Client: Part of this site on ketohydroxyglutarate aldolase, from a Chitinophagaceae bacterium, is greasy strand surface, and the loops beside it are rich in acids. How does a nanobody cover both?

The target: MSDKNQKKFIAVVDENQTDKINEIAEQLKKEGAKIDQVLSFTGIITGSTPNLQKLNKVDGVKSVEEDRENYAL

The starting nanobody: QVQLQESGGGLVQAGGSLRLSCAASGITSSRPIYAWYRQTPGKQRERIAIILPSGKPYYVDSVKGRFTISRDDAKNTMYLQMNSLIPEDTAVYYCNLLVWRDSPLEAFWGRGTQVTVSS

This is the structural model for those sequences.
Amino acid sequence: MSDKNQKKFIAVVDENQTDKINEIAEQLKKEGAKIDQVLSFTGIITGSTPNLQKLNKVDGVKSVEEDRENYAL
Amino acid sequence: QVQLQESGGGLVQAGGSLRLSCAASGITSSRPIYAWYRQTPGKQRERIAIILPSGKPYYVDSVKGRFTISRDDAKNTMYLQMNSLIPEDTAVYYCNLLVWRDSPLEAFWGRGTQVTVSS
Repeated sequence: MSDKNQKKFIAVVDENQTDKINEIAEQLKKEGAKIDQVLSFTGIITGSTPNLQKLNKVDGVKSVEEDRENYAL
Repeated sequence: QVQLQESGGGLVQAGGSLRLSCAASGITSSRPIYAWYRQTPGKQRERIAIILPSGKPYYVDSVKGRFTISRDDAKNTMYLQMNSLIPEDTAVYYCNLLVWRDSPLEAFWGRGTQVTVSS
């Protein structure tokens, strides 16, 4: 129906798994995420998803939060 | 332009406390992601604490329960309260800022502040 179910997110990669950040990003895509940025040095992945809860289950992801402040950008 | 200034480092005895500050200027429209890193000679920088725009903090296990990251968005400043310090906490501590500047996220770094914990 509509892309209005897409939520922008910020994912924090576990500090000890930042060397695997591209693999983690691929796993997020498999869980339905569209990836915007992968910041390998800082361990941050940004993107959008219809389901934030699925992303929290990905190994190597320490936290996923909705990014409501930066939707328009 | 974005500029970062760390302060609050120094020499402290084991068991003691320090409070680091990172003042940011040039941030205009978005609320940044703040983080603290530390580095010992010969090793890569380690992210030890991060605080998201929501105000939610996350820590590595080695500092959890002893260190507290916080932010004051009115002052564009973040803090790291370091309690129960041990000699293994000795390092240069760096402020890190991620901001949306015309998309995508851009990273900015402070010059670092030395923390030395004596036994």

Consultant: All structures and binding effects here are computed, not measured. Numbering runs sequentially along each chain, without an antibody scheme. Mutations are always in the binder, and each mutant is compared with the template, the best design so far.

Client: Framework Asn96 grazes the target's Thr42, and CDR3's Leu98 rests against it. Is Asn96 to Tyr with Leu98 to Ala likely to gain or lose affinity?

Consultant: Likely to lose it. Tyr96 hydrogen-bonds to Thr42, but Ala98 has no lasting contact. The new bond may not repay the lost nonpolar cover.

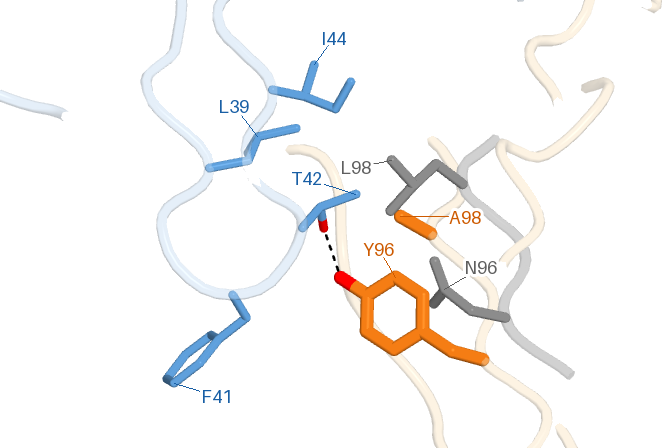
Asn96 to Tyr and Leu98 to Ala near Thr42 and Ile44, with old side chains gray, new ones orange and target residues blue. Each close-up shows one of several predicted models, with close polar atoms joined by dashes; the description keeps to bonds found in a majority of the models.

Client: CDR2's Tyr59 makes a backbone hydrogen bond to the target's Lys62. CDR3's Leu105 makes one to Gln37 and touches Leu39. If I drop Tyr59 to Phe with Leu105 to Ile, do I miss a better binder?

Consultant: No, predicted binding declines. Phe59 keeps its bond but Ile105 does not, perhaps because branching near the backbone shifts the loop. A new salt bridge from binder Arg101 to Asp67 doesn't compensate.

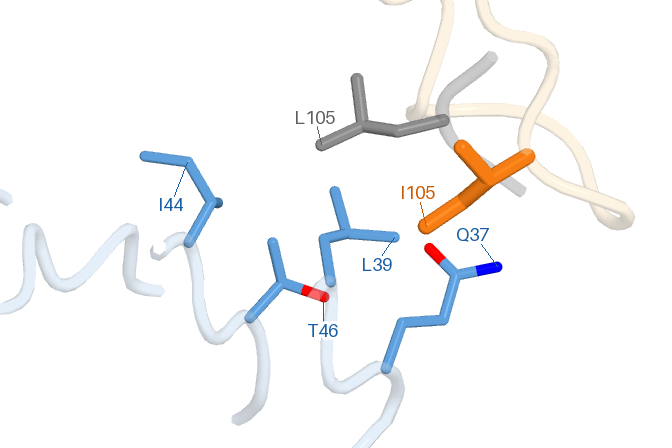
Leu105 to Ile beside the target's Gln37 and Leu39.

Client: CDR1's Tyr34 and CDR2's Gly55 make no stable target contact. Does Tyr34 to Trp with Gly55 to Arg strengthen the hold?

Consultant: Yes, in the prediction, and this becomes the template. Neither new residue engages the target, so contacts don't explain the gain.

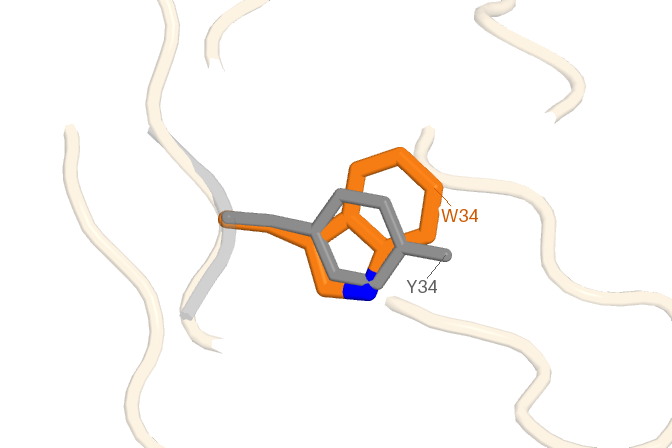
Tyr34 to Trp, with no target residue near enough to draw.

Client: In CDR3, Val99 is off the interface and Pro104 lies against the target's Gln37. Should Val99 to Ala with Pro104 to Arg go into affinity maturation?

Consultant: Yes, modelled binding improves, and both join the template. Arg104 still touches Gln37 and Ala99 touches nothing, so the cause is unclear.

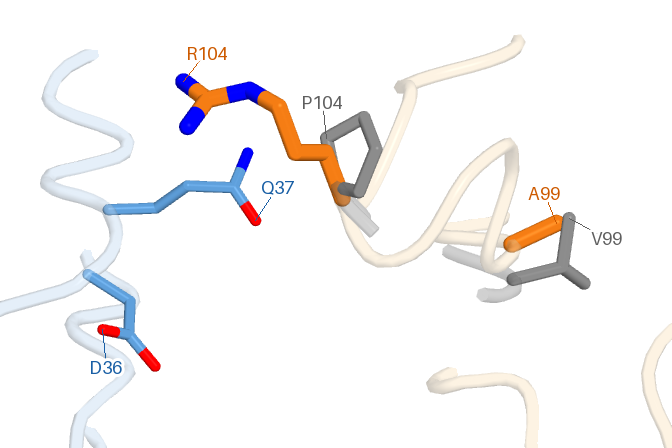
Pro104 to Arg and Val99 to Ala, with the target's Asp36 and Gln37.

Client: CDR1's Arg31 forms salt bridges with the target's Asp67 and Glu69, while CDR2's Pro53 sits on Ile10. How would you classify Arg31 to Asp with Pro53 to Ile?

Consultant: Affinity-reducing, as computed. Both new residues merely brush the target's Arg68. Putting an acid beside two acids plausibly hurts, as may leaving Ile10.

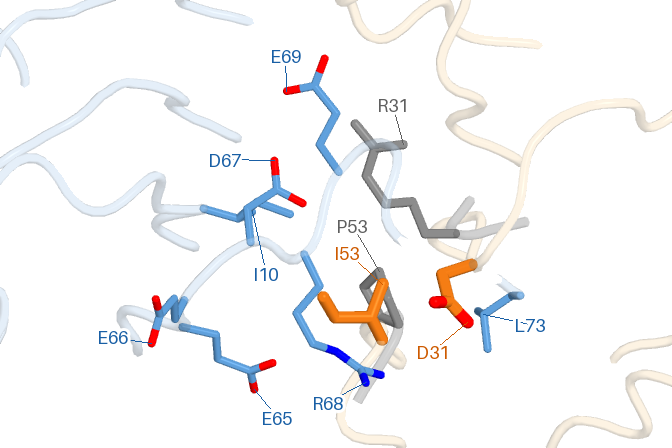
Arg31 to Asp and Pro53 to Ile near Ile10, Asp67, Arg68 and Glu69.

Client: CDR2's Tyr58 lies on the target's Lys62 and Ser63, hydrogen-bonding to the latter, and Arg104 meets Gln37. Would Tyr58 to Trp with Arg104 to Gln gain or lose affinity?

Consultant: Likely neither. Both replacements preserve those contacts, suggesting that position 104 needs no charge.

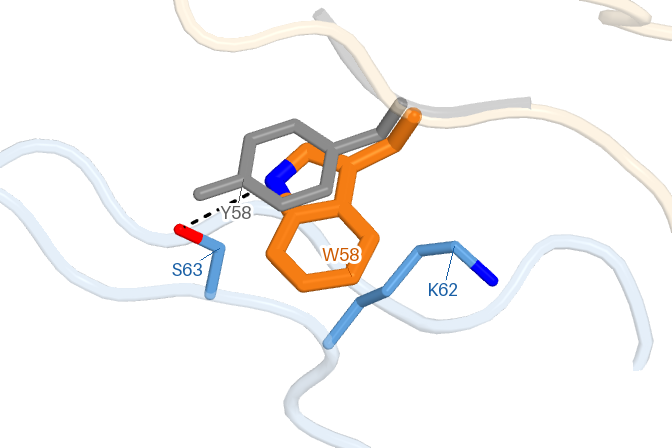
Tyr58 to Trp beside the target's Lys62 and Ser63.

Client: Arg104 and Leu105 both engage the target's Gln37, and Leu105 also covers Leu39. Would dropping Arg104 to Trp with Leu105 to Met cost me a better binder?

Consultant: No, binding is expected to decline. Both still engage Gln37, but Met105 leaves Leu39 with no new partner. That may matter, though the bulky Trp104 could share the blame.

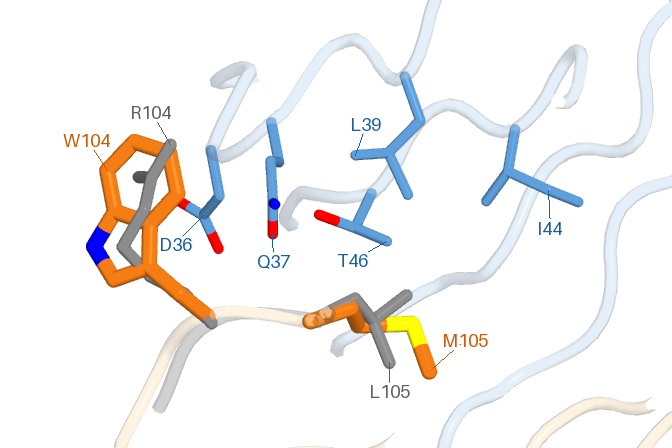
Arg104 to Trp and Leu105 to Met near the target's Gln37 and Leu39.

Client: CDR2's Leu52 touches the target's Val12 and Glu65, and Pro53 touches Ile10. Does Leu52 to Ile with Pro53 to Asp tighten binding?

Consultant: No, predicted binding weakens. Ile52 trades Val12 for Ile10, and Asp53 only skims Glu65. A carboxylate probably suits neither greasy Ile10 nor its acidic surroundings.

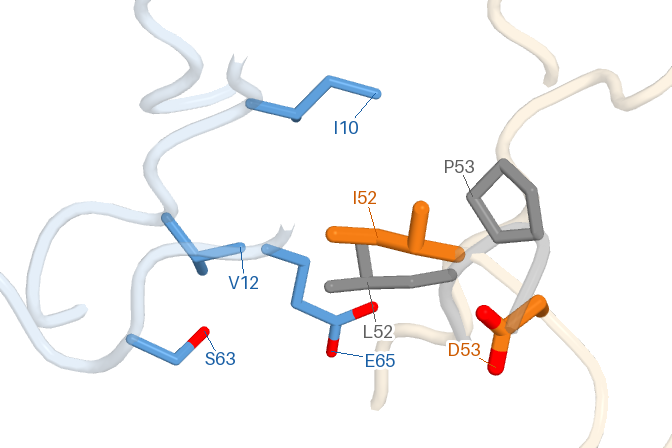
Leu52 to Ile and Pro53 to Asp near Ile10, Val12 and Glu65.

Client: CDR1's Ser30 has no regular partner, while Leu105 holds the target's Gln37 and Leu39. Should Ser30 to Asp with Leu105 to Tyr go forward?

Consultant: Optional; modelled binding holds, and the template stays. Asp30 grazes Glu69. Tyr105 keeps the Gln37 bond and leaves Leu39, but reaches Thr46 and hydrogen-bonds to Asp67, possibly an even trade.

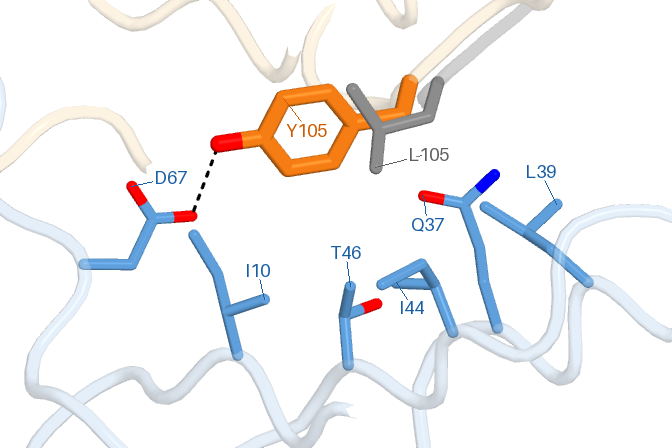
Leu105 to Tyr among the target's Gln37, Leu39, Thr46 and Asp67.

Client: Leu52 contacts the target's Val12 and Glu65, Tyr58 its Lys62 and Ser63, and Arg104 its Gln37. Classify Leu52 to Tyr with Tyr58 to Asn and Arg104 to Leu.

Consultant: Strongly affinity-reducing, by prediction. Leu104 keeps Gln37, and Tyr52 adds Ile10 and a bond to Ser63, but Asn58 retains only Lys62. Binder Pro53 loses Ile10 and Leu98 loses Thr42, so the larger ring may push the interface out of place.

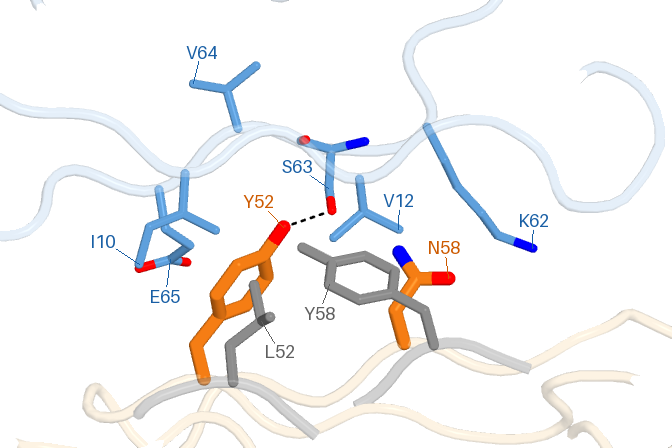
Leu52 to Tyr and Tyr58 to Asn near Ile10, Val12, Lys62 and Ser63.

Client: CDR2's Pro57 has no target partner, and Arg104 touches the target's Gln37. Is Pro57 to Ala with Arg104 to Lys a gain or a loss?

Consultant: Likely neither; affinity probably holds. Lys104 stays on Gln37 and Ala57 remains unengaged, consistent with two tolerant positions.

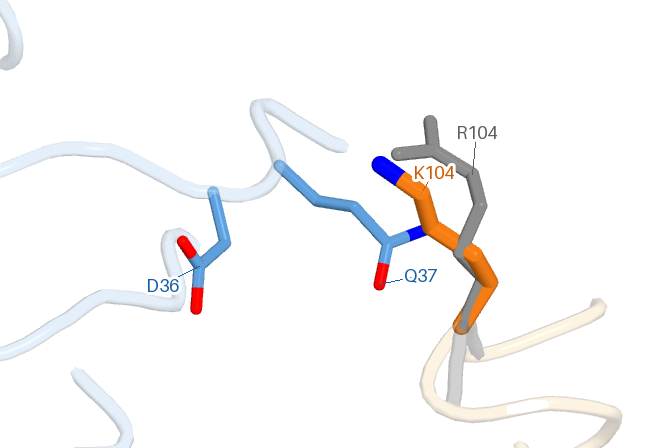
Arg104 to Lys beside the target's Asp36 and Gln37.

Client: Tyr58 still engages the target's Lys62 and Ser63, while CDR3's Arg101 and Ala107 lack steady contacts. If I drop Tyr58 to Leu with Arg101 to Ile and Ala107 to Pro, am I missing a better binder?

Consultant: Yes, it is predicted to bind better, and all three enter the template. Leu58 gives up the Ser63 hydrogen bond but adds packing on Val12. Binder Lys56 now bonds to Ser63, and Ser54 adds a backbone bond to Glu65. CDR2 may sit more snugly, though Ile101 and Pro107 could help without touching the target.

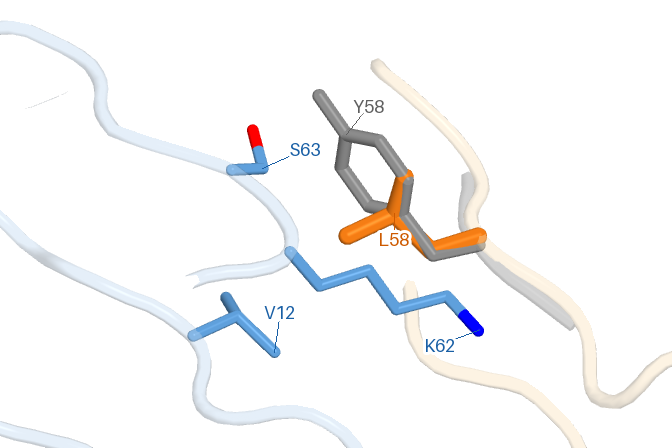
Tyr58 to Leu beside the target's Val12, Lys62 and Ser63.

Client: In CDR1, Ser29 is free and Ser30 brushes the target's Glu69 and Ala72. Does Ser29 to Asp with Ser30 to Asn strengthen the hold?

Consultant: No, computed binding stays roughly level. Neither replacement keeps a contact, so this edge probably contributes little.

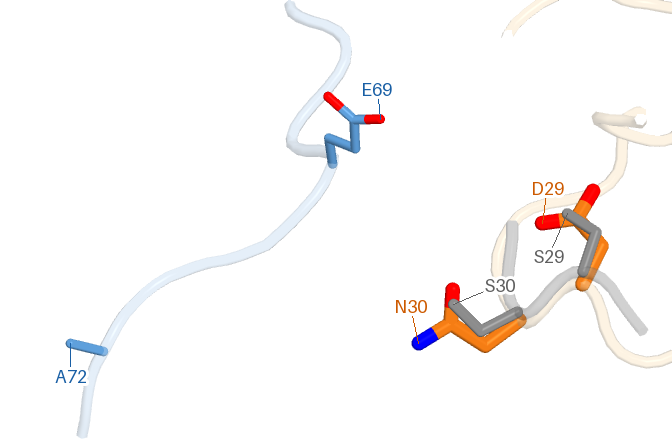
Ser29 to Asp and Ser30 to Asn near the target's Glu69 and Ala72.

Client: CDR2's Ser54 hydrogen-bonds to the target's Glu65, and Leu58 spans Val12, Lys62 and Ser63. Should Ser54 to Phe with Leu58 to Val go into maturation?

Consultant: No, it seems to undermine predicted binding. Phe54 keeps the backbone bond but has no hydroxyl for Glu65, and the shorter Val58 reaches only Lys62. Binder Lys56 and Tyr59 lose their hydrogen bonds too, suggesting that CDR2 loosens.

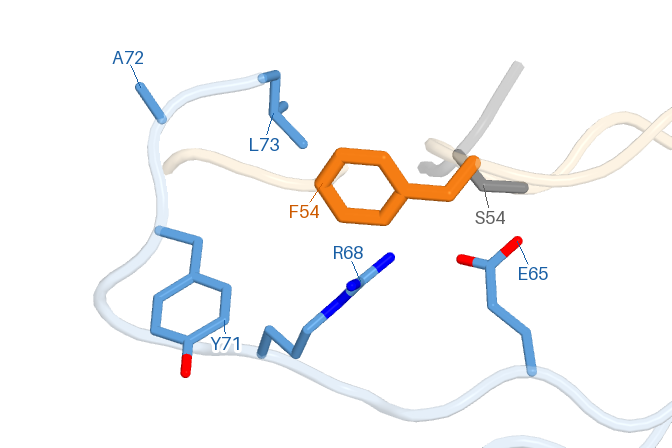
Ser54 to Phe near the target's Glu65, Arg68 and Tyr71.

Client: Arg104 rests on the target's Gln37, and Pro107 touches nothing. How do you classify Arg104 to Ser with Pro107 to Gln?

Consultant: Neutral in the model. Ser104 hardly reaches Gln37, and Gln107 skims Phe41 and Thr42. Side-chain packing at 104 appears dispensable.

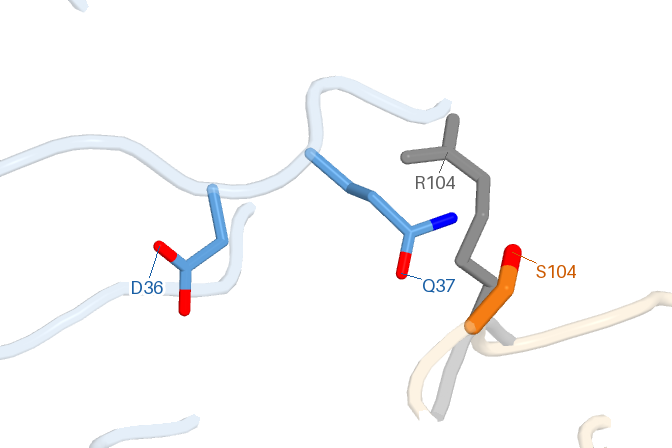
Arg104 to Ser beside the target's Asp36 and Gln37.

Client: CDR1's Ile33 and Pro53 both cover the target's Ile10, and Pro53 also meets Tyr71. Would Ile33 to Leu with Pro53 to Arg gain or lose affinity?

Consultant: Likely lose it. Leu33 keeps Ile10. Arg53 bridges to Asp67 and Glu69, but binder Arg31 loses its Asp67 bridge and Leu52 slips off Val12. The arginines may compete for the acids at the expense of nonpolar packing.

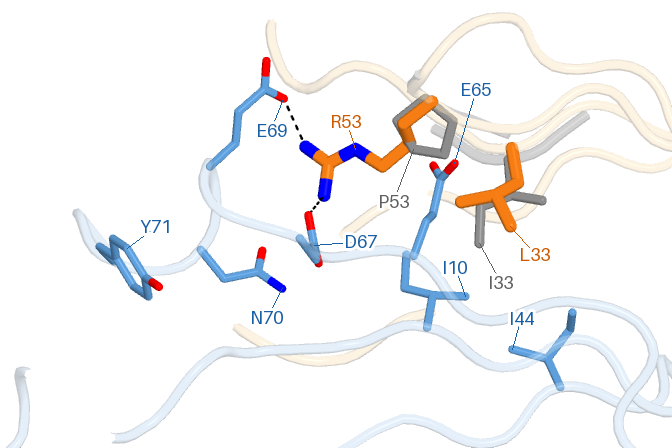
Ile33 to Leu and Pro53 to Arg near Ile10, Asp67 and Glu69.

Client: Ser54 bonds to the target's Glu65, and Leu98 covers Leu39, Thr42 and Ile44. Would I miss a better binder by dropping Ser54 to Tyr with Leu98 to Ser?

Consultant: No, expected binding declines. Tyr54 lies on Glu65 and Arg68 but keeps only the backbone bond, while Ser98 just grazes Ile44. Binder Arg55 picks up Glu65, apparently too little to offset uncovering a greasy patch.

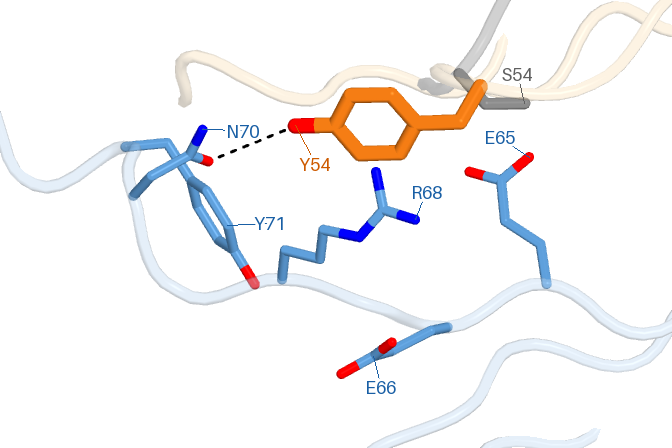
Ser54 to Tyr near the target's Glu65 and Arg68.

Client: Arg31 pairs with the target's Asp67 and Glu69, and Leu52 touches Val12 and Glu65. Does Arg31 to Ile with Leu52 to Ala strengthen binding?

Consultant: No, predicted binding falls sharply. Ile31 loses the target, Ala52 retains only Glu65, and neighboring CDR2 contacts go too. Removing charge pairing and nonpolar packing together probably explains it.

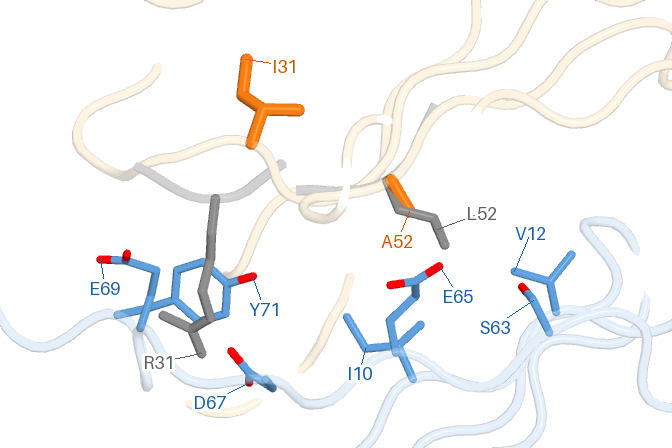
Arg31 to Ile and Leu52 to Ala near Val12, Glu65, Asp67 and Glu69.

Client: Which design comes out best?

Consultant: The template carrying Trp34, Arg55, Leu58, Ala99, Ile101, Arg104 and Pro107. It is predicted to bind far better than the start, with a confidently modelled interface.

Its sequence: QVQLQESGGGLVQAGGSLRLSCAASGITSSRPIWAWYRQTPGKQRERIAIILPSRKPLYVDSVKGRFTISRDDAKNTMYLQMNSLIPEDTAVYYCNLLAWIDSRLEPFWGRGTQVTVSS

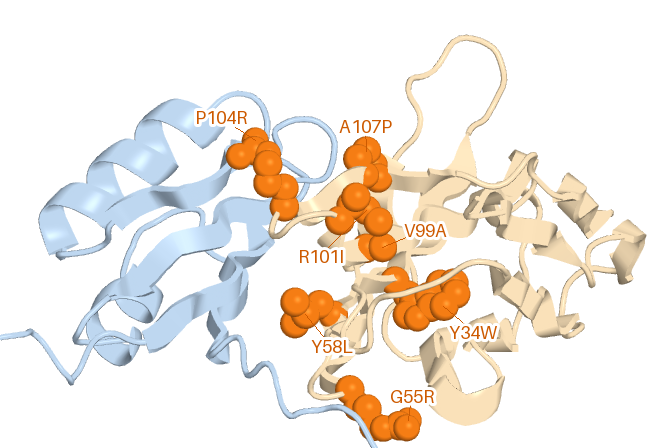
The final complex, with the target pale blue, the binder pale orange and the changed side chains as orange spheres.

Client: So what does this target want?

Consultant: Mutations came in groups, so individual roles are inferences. The predictions favor nonpolar cover on the strands: binder Ile33 and Pro53 on the target's Ile10, Leu52 and Leu58 on Val12, and Leu98 across Leu39, Thr42 and Ile44. Position 105 should keep its backbone bond to Gln37, with Leu or Tyr as the side chain.

Around that core, they favor binder Arg31 against Asp67 and Glu69, a small hydrogen-bonding Ser54 at Glu65, and framework Arg47 bonding to the backbone of Val13 and Thr42. Positions 29, 30, 57 and 104 look tolerant. They disfavor shrinking the core leucines, replacing Pro53, putting a ring at 52 or 54, and removing the positive charge at 31.